# Substitutions in a nanobody modelled against a RelE/ParE family toxin

The target was a type II toxin-antitoxin system RelE/ParE family toxin from Pseudomonadota.

Target sequence: MTYEPNSNNDENRVYELEFNETALKEFETLNATIAEQFLKKLEEVLLNPHIPKNKLHGANAKNLYKIKLRKVGYRLVYEVRDDKLVVLVITVGRRDTVYDNI

Starting nanobody (VHH), numbered sequentially along the chain: AVQLQASGGGFVQPGGSLRLSCAASGFTGIILAMGWFRQAPGKEREFVSYIGWWSGLTYYEDSVKGRFTISRDNSKNTVYLQMNSLRAEDTATYYCAAKIVSLSRGRLEQYWGQGTQVTVSS

All structures and changes in binding described here were computed, and none was measured.

## 1. V101→F

V101→F seemed to diminish predicted affinity. In the starting design, V101 of the binder's CDR3 lay against target F19. With phenylalanine there, the complex could not be modelled with confidence, so no new contacts could be assigned. Both side chains are hydrophobic, which suggested that the difficulty lay in the size or shape of the ring. The starting design was retained.

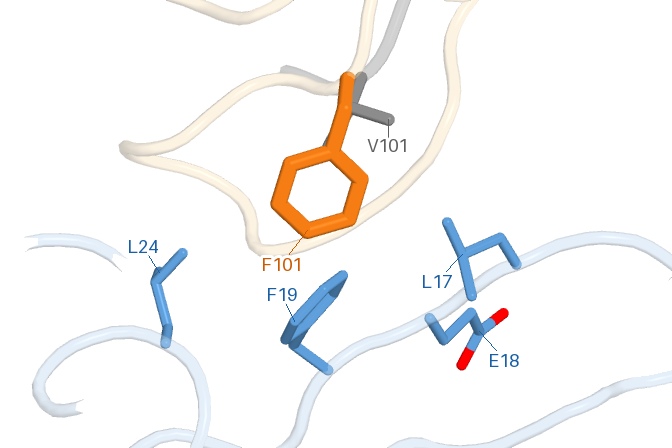
V101→F near target L17, E18, F19 and L24, with the old side chain in gray, the new one in orange and target residues in blue. Dashes in these pictures mark polar contacts in a single prediction; the text follows the consensus of the predictions, so the two can differ.

## 2. L108→R

When the L108→R variant was assessed, it was predicted to bind less strongly than the starting design. L108, in CDR3, had rested against L17 of a target strand, and the backbones of these residues had shared a hydrogen bond. The arginine variant gave no reliable binding geometry. A long, positively charged side chain may have been hard to accommodate beside the strand, although no contacts were available to confirm this. The substitution was dropped.

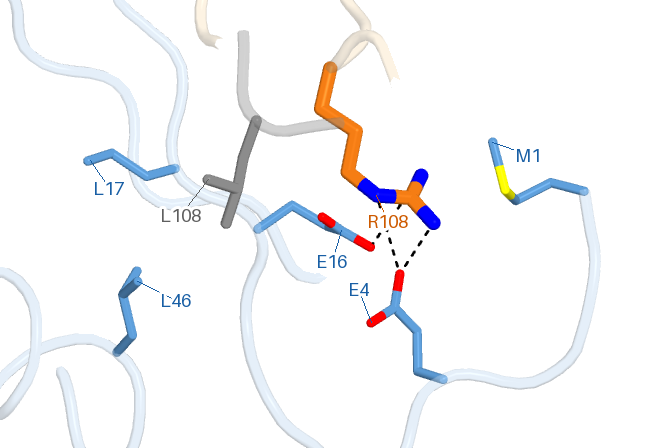
L108→R with target M1, E4, E16, L17 and L46.

## 3. A33→G + L103→Y

Swapping in A33→G + L103→Y gave a stronger predicted binder. Position 33, in CDR1, made no consistent contact with the target as either alanine or glycine. In CDR3, L103 had only grazed L24 and E28 on a target helix, whereas Y103 packed against both. The broad aromatic ring plausibly covered this surface better, although this design alone could not separate the effects of the substitutions. Both were carried forward in the new best design so far.

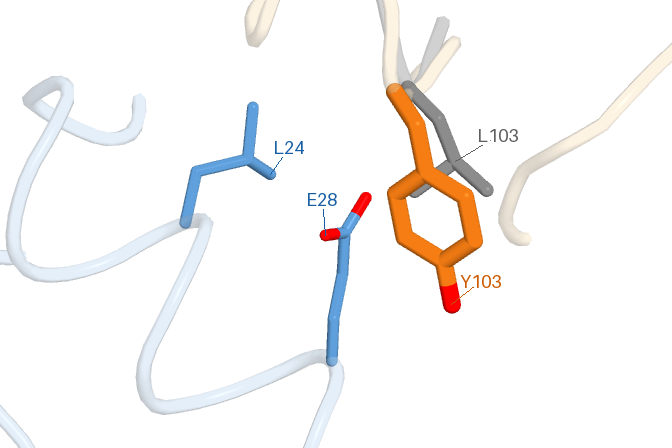
L103→Y beside target L24 and E28.

## 4. G52→Y

Once G52→Y was introduced, the nanobody was predicted to bind more tightly. G52, in CDR2, had made only marginal contact with target E43, while the tyrosine settled against the helical target residues E43 and L46.

The binder also shifted on the target. Its L57 met target L47, its V101 met target L24, and its Q110 formed a hydrogen bond to the backbone of target M1. In exchange, binder G106 and L108 lost their backbone hydrogen bonds to target F19 and L17, respectively, and binder R107 parted from target E18. The gain may have come from filling space that glycine left empty, from the repositioning, or from both. Y52 was kept, together with G33 and Y103.

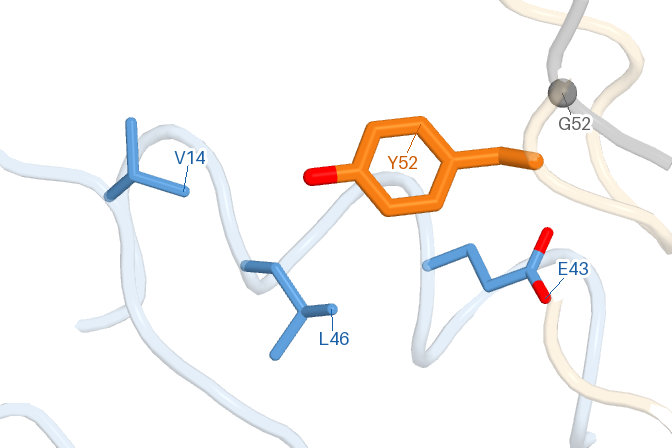
G52→Y with target V14, E43 and L46.

## 5. W54→H + K99→N

For W54→H + K99→N, the prediction was a large loss of binding. In CDR2, W54 had spanned E36, L39, K40 and E43 along a target helix. The smaller histidine kept most of this packing and the backbone hydrogen bond to target E43, but no longer reached E36. The neighbouring binder residue W53 also lost its backbone hydrogen bond to E43.

In CDR3, K99 had lain against target M1 and formed a salt bridge with target E16. The shorter, neutral asparagine merely brushed target M1 and T2. Reduced helix coverage and the missing charge pair could each have contributed, and neither substitution was kept.

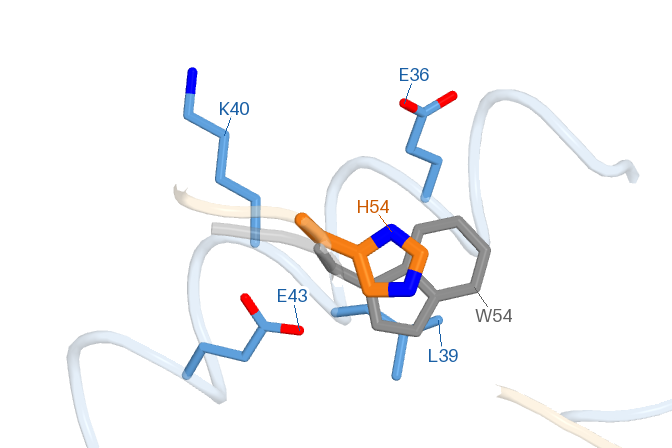
W54→H with target E36, L39, K40 and E43.

## 6. Y50→V + Y52→H

Y50→V + Y52→H appeared to lower the computed affinity. Binder Y50 had contacted target M1, whereas valine came only loosely near target Y3 and E4. H52 touched target E4 and hydrogen-bonded to it, but gave up the tyrosine's packing against target E43 and L46. The new polar contact apparently did not make up for shrinking both CDR2 side chains, though the loss could not be assigned to either alone. Both tyrosines were retained.

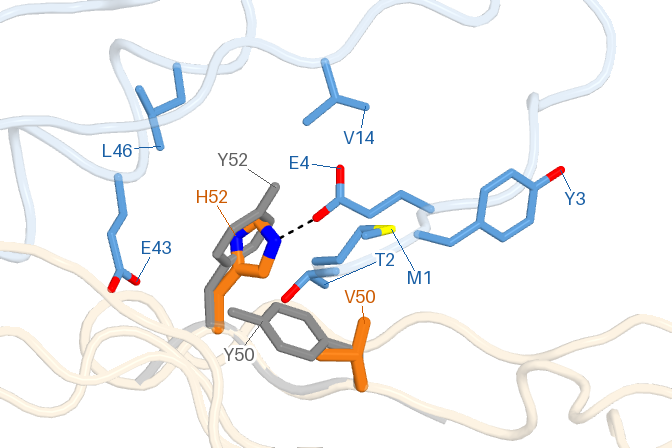
Y50→V + Y52→H with target M1, T2, Y3, E4, E43 and L46.

## 7. Y103→L

Assessed against the target, the Y103→L variant was predicted to bind far less strongly than the best design so far. Leucine still contacted target E28 but lost target L24, as did binder V101. Elsewhere, binder Y52 replaced L57 against target L47, and binder G106 regained its backbone hydrogen bond with target F19.

Because this reversion left G33 and Y52 in place, it isolated the value of Y103 in this background. The ring probably helped to seat CDR3 across target L24 and E28, and it was retained.

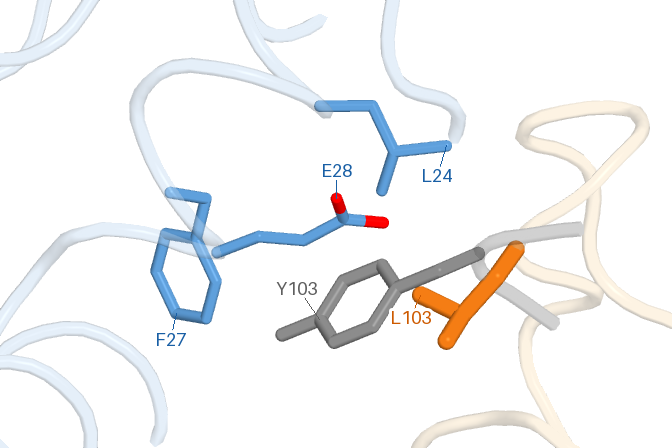
Y103→L with target L24, F27 and E28.

## 8. S55→Q

With S55→Q swapped in, the nanobody was expected to bind about as well as the best design so far. S55, in CDR2, had hydrogen-bonded to target E43 through both backbone and side chain. Glutamine kept the backbone bond, lay along target K40, E43 and E44, and hydrogen-bonded to E44 and the backbone of K40. Binder framework residue F37 also gained contact with target Y3.

The added contacts brought no clear benefit, perhaps because ordering a flexible polar side chain and removing its water offset them. S55 was kept.

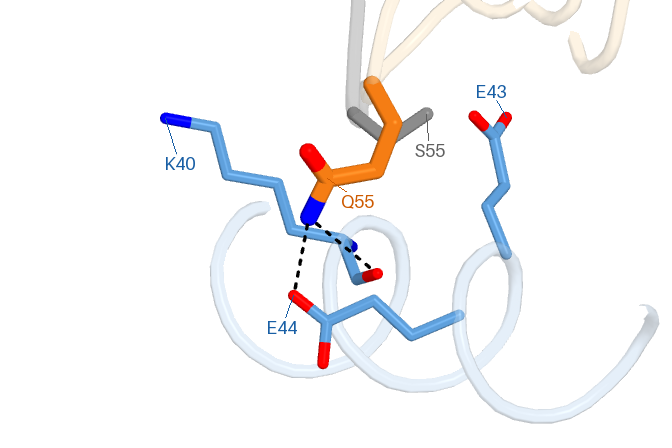
S55→Q with target K40, E43 and E44.

## 9. L32→N

Once L32→N was introduced, the nanobody became a weaker predicted binder. L32, in CDR1, had made hydrophobic contact with target L17, while asparagine only skimmed target L17, E43 and L46. Binder V101 also lost target L24, although binder Y52 gained target L47. A polar amide was probably a poor match for this largely nonpolar patch, and the substitution was not carried forward.

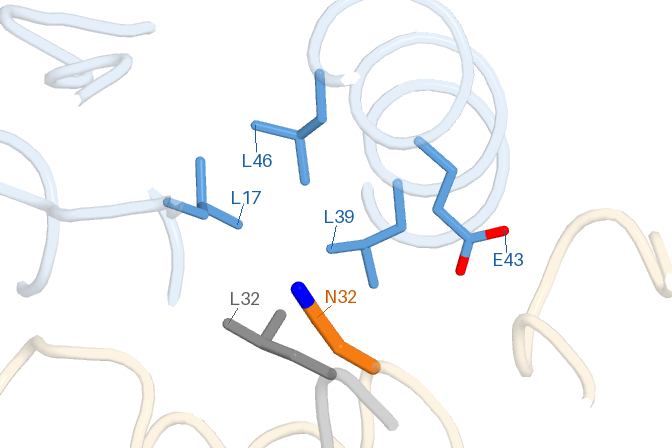
L32→N with target L17, L39, E43 and L46.

## 10. Q110→E

Q110→E seemed to matter little for predicted binding. Q110, in CDR3, had rested on target M1 and hydrogen-bonded to its backbone. Glutamate, which lacks the amide's hydrogen-bond donor, made no persistent target contact, and binder S55 lost its side-chain hydrogen bond to target E43. These interactions therefore appeared to contribute little on balance. The best design so far was unchanged.

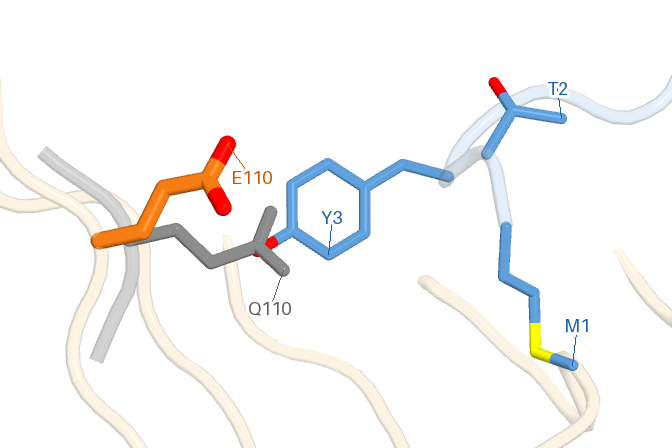
Q110→E with target M1, T2 and Y3.

## 11. Y103→R

Y103→R seemed to reduce the modelled affinity. Arginine lay against target E28 and formed a salt bridge with it, and binder F37 gained contact with target Y3. Like leucine in design 7, however, arginine did not pack against target L24. Covering both L24 and E28 with a ring thus appeared more valuable than pairing with the charge of E28. Y103 stayed in place.

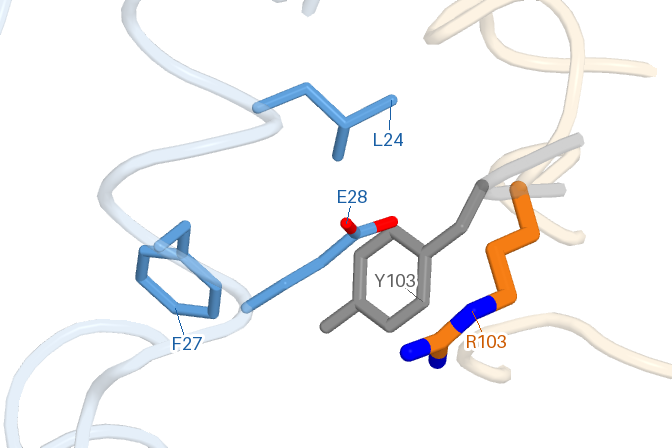
Y103→R with target L24, F27 and E28.

## 12. L57→F

On assessment, the L57→F variant was predicted to bind about as strongly as the best design so far. Leucine and phenylalanine at this CDR2 position both rested against target L47, and no other contacts changed. Either hydrophobic side chain apparently sufficed, with nothing gained from the extra bulk. L57 was retained.

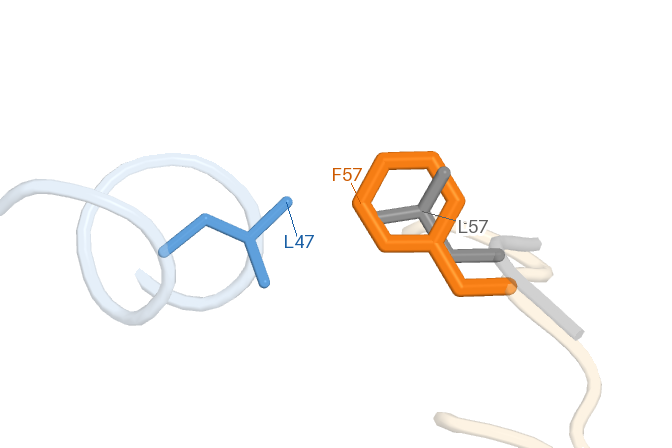
L57→F beside target L47.

## 13. Y52→R + Q110→Y

Swapping in Y52→R + Q110→Y left a far weaker predicted binder. Previously, binder Y52 had packed against target E43 and L46, and binder Q110 had engaged target M1. The variant could not be placed on the target with confidence, so its contacts offered no explanation. Loss of the ring at position 52 was a plausible cause, in line with designs 4 and 6, but the added bulk at position 110 could not be excluded. Both substitutions were discarded.

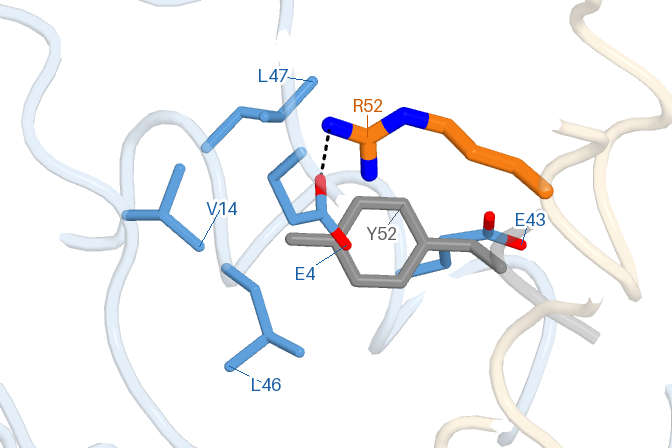
Y52→R with target E4, V14, E43, L46 and L47.

## 14. A97→F + K99→Y

Once A97→F + K99→Y was introduced, modelled binding became weaker. Both original CDR3 residues had contacted target M1. F97 lay against target Y3 instead, while Y99 contacted target M1 and Y3 and hydrogen-bonded to the backbone of Y3. The salt bridge to target E16 was lost.

The binder also moved. Its G106, R107 and L108 recovered their original contacts with the target strand, while its L57 and V101 separated from target L47 and L24, respectively. As in design 5, removal of K99 accompanied a poorer prediction, but again a second substitution prevented firm attribution. Neither was kept.

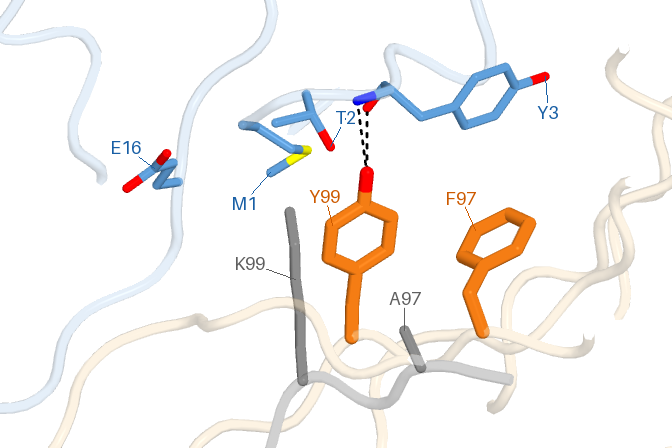
A97→F + K99→Y with target M1, T2, Y3 and E16.

## 15. Y59→V

For Y59→V, the computation pointed to weaker binding. Y59, in CDR2, had lain against target Y3, whereas valine contacted target P5. Binder framework residue F47 gained contact with target E4, and binder Q110 lost its hydrogen bond to the backbone of target M1. The small, branched side chain probably supported the target's N-terminal loop less well than the ring had. Y59 was retained.

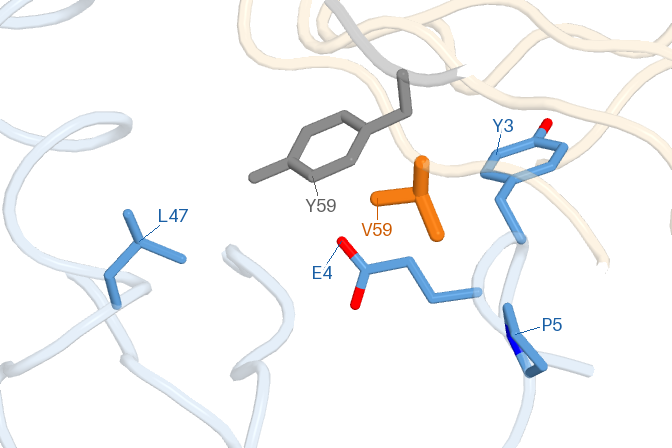
Y59→V with target Y3, E4, P5 and L47.

## 16. L108→N

L108→N seemed to enhance predicted affinity. Since the shift in design 4, binder L108 had made only glancing contact with target E16, L17 and E18. Asparagine formed a hydrogen bond to the backbone of target L17, while binder S55 lost its side-chain hydrogen bond to target E43.

A short, neutral amide probably suited the polar backbone of this strand better than a loosely packed leucine. The arginine of design 2 was also polar, but it was longer, charged and tested before the shift. N108 was kept.

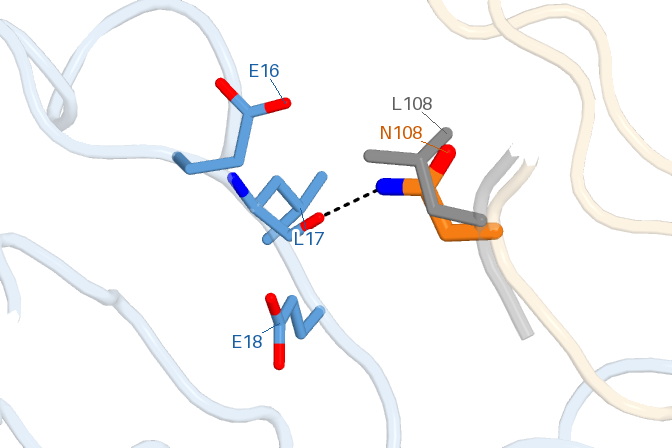
L108→N with target E16, L17 and E18.

## The best design overall

Design 16 ranked highest, carrying A33→G + G52→Y + L103→Y + L108→N. It was predicted to bind far better than the starting design, and its interface was modelled with moderate confidence.

Final sequence: AVQLQASGGGFVQPGGSLRLSCAASGFTGIILGMGWFRQAPGKEREFVSYIYWWSGLTYYEDSVKGRFTISRDNSKNTVYLQMNSLRAEDTATYYCAAKIVSYSRGRNEQYWGQGTQVTVSS

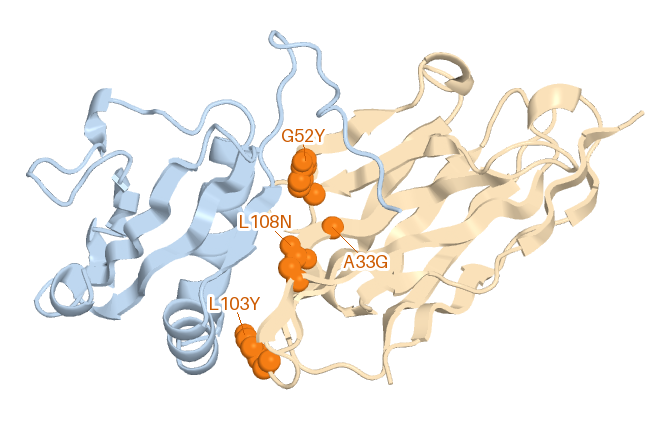
The whole final complex, with the target in pale blue, the binder in pale orange and side chains that differ from the start as orange spheres.

## What the predictions favored

The predictions favored aromatic side chains against the target's helices. The clearest cases were binder Y103 across target L24 and E28, and binder Y52 against target E43 and L46. Binder W54 covered target E36, L39, K40 and E43, while the backbone of binder residues 53 to 55 hydrogen-bonded to E43.

Along the target's strands, the preferred binder residues were compact: valine at 101 against target F19, and asparagine at 108 to meet the backbone of target L17. The binder also fared better with hydrophobic leucine at 32 and with tyrosine at 59 beside the target's N-terminal loop. Binder K99 paired with target E4 and E16 in the final model and appeared worth preserving, although neither it nor W54 was varied alone. Binder positions 55, 57 and 110 tolerated the single substitutions tried, without benefit.

The predictions disfavored a bulky ring at binder position 101, arginine at 103 or 108, a polar amide at 32, and smaller replacements for the interface aromatics. New hydrogen bonds or salt bridges did not reliably help: they accompanied a predicted gain where they replaced loose contact, as at 108, and a predicted loss where aromatic packing was given up, as at 103.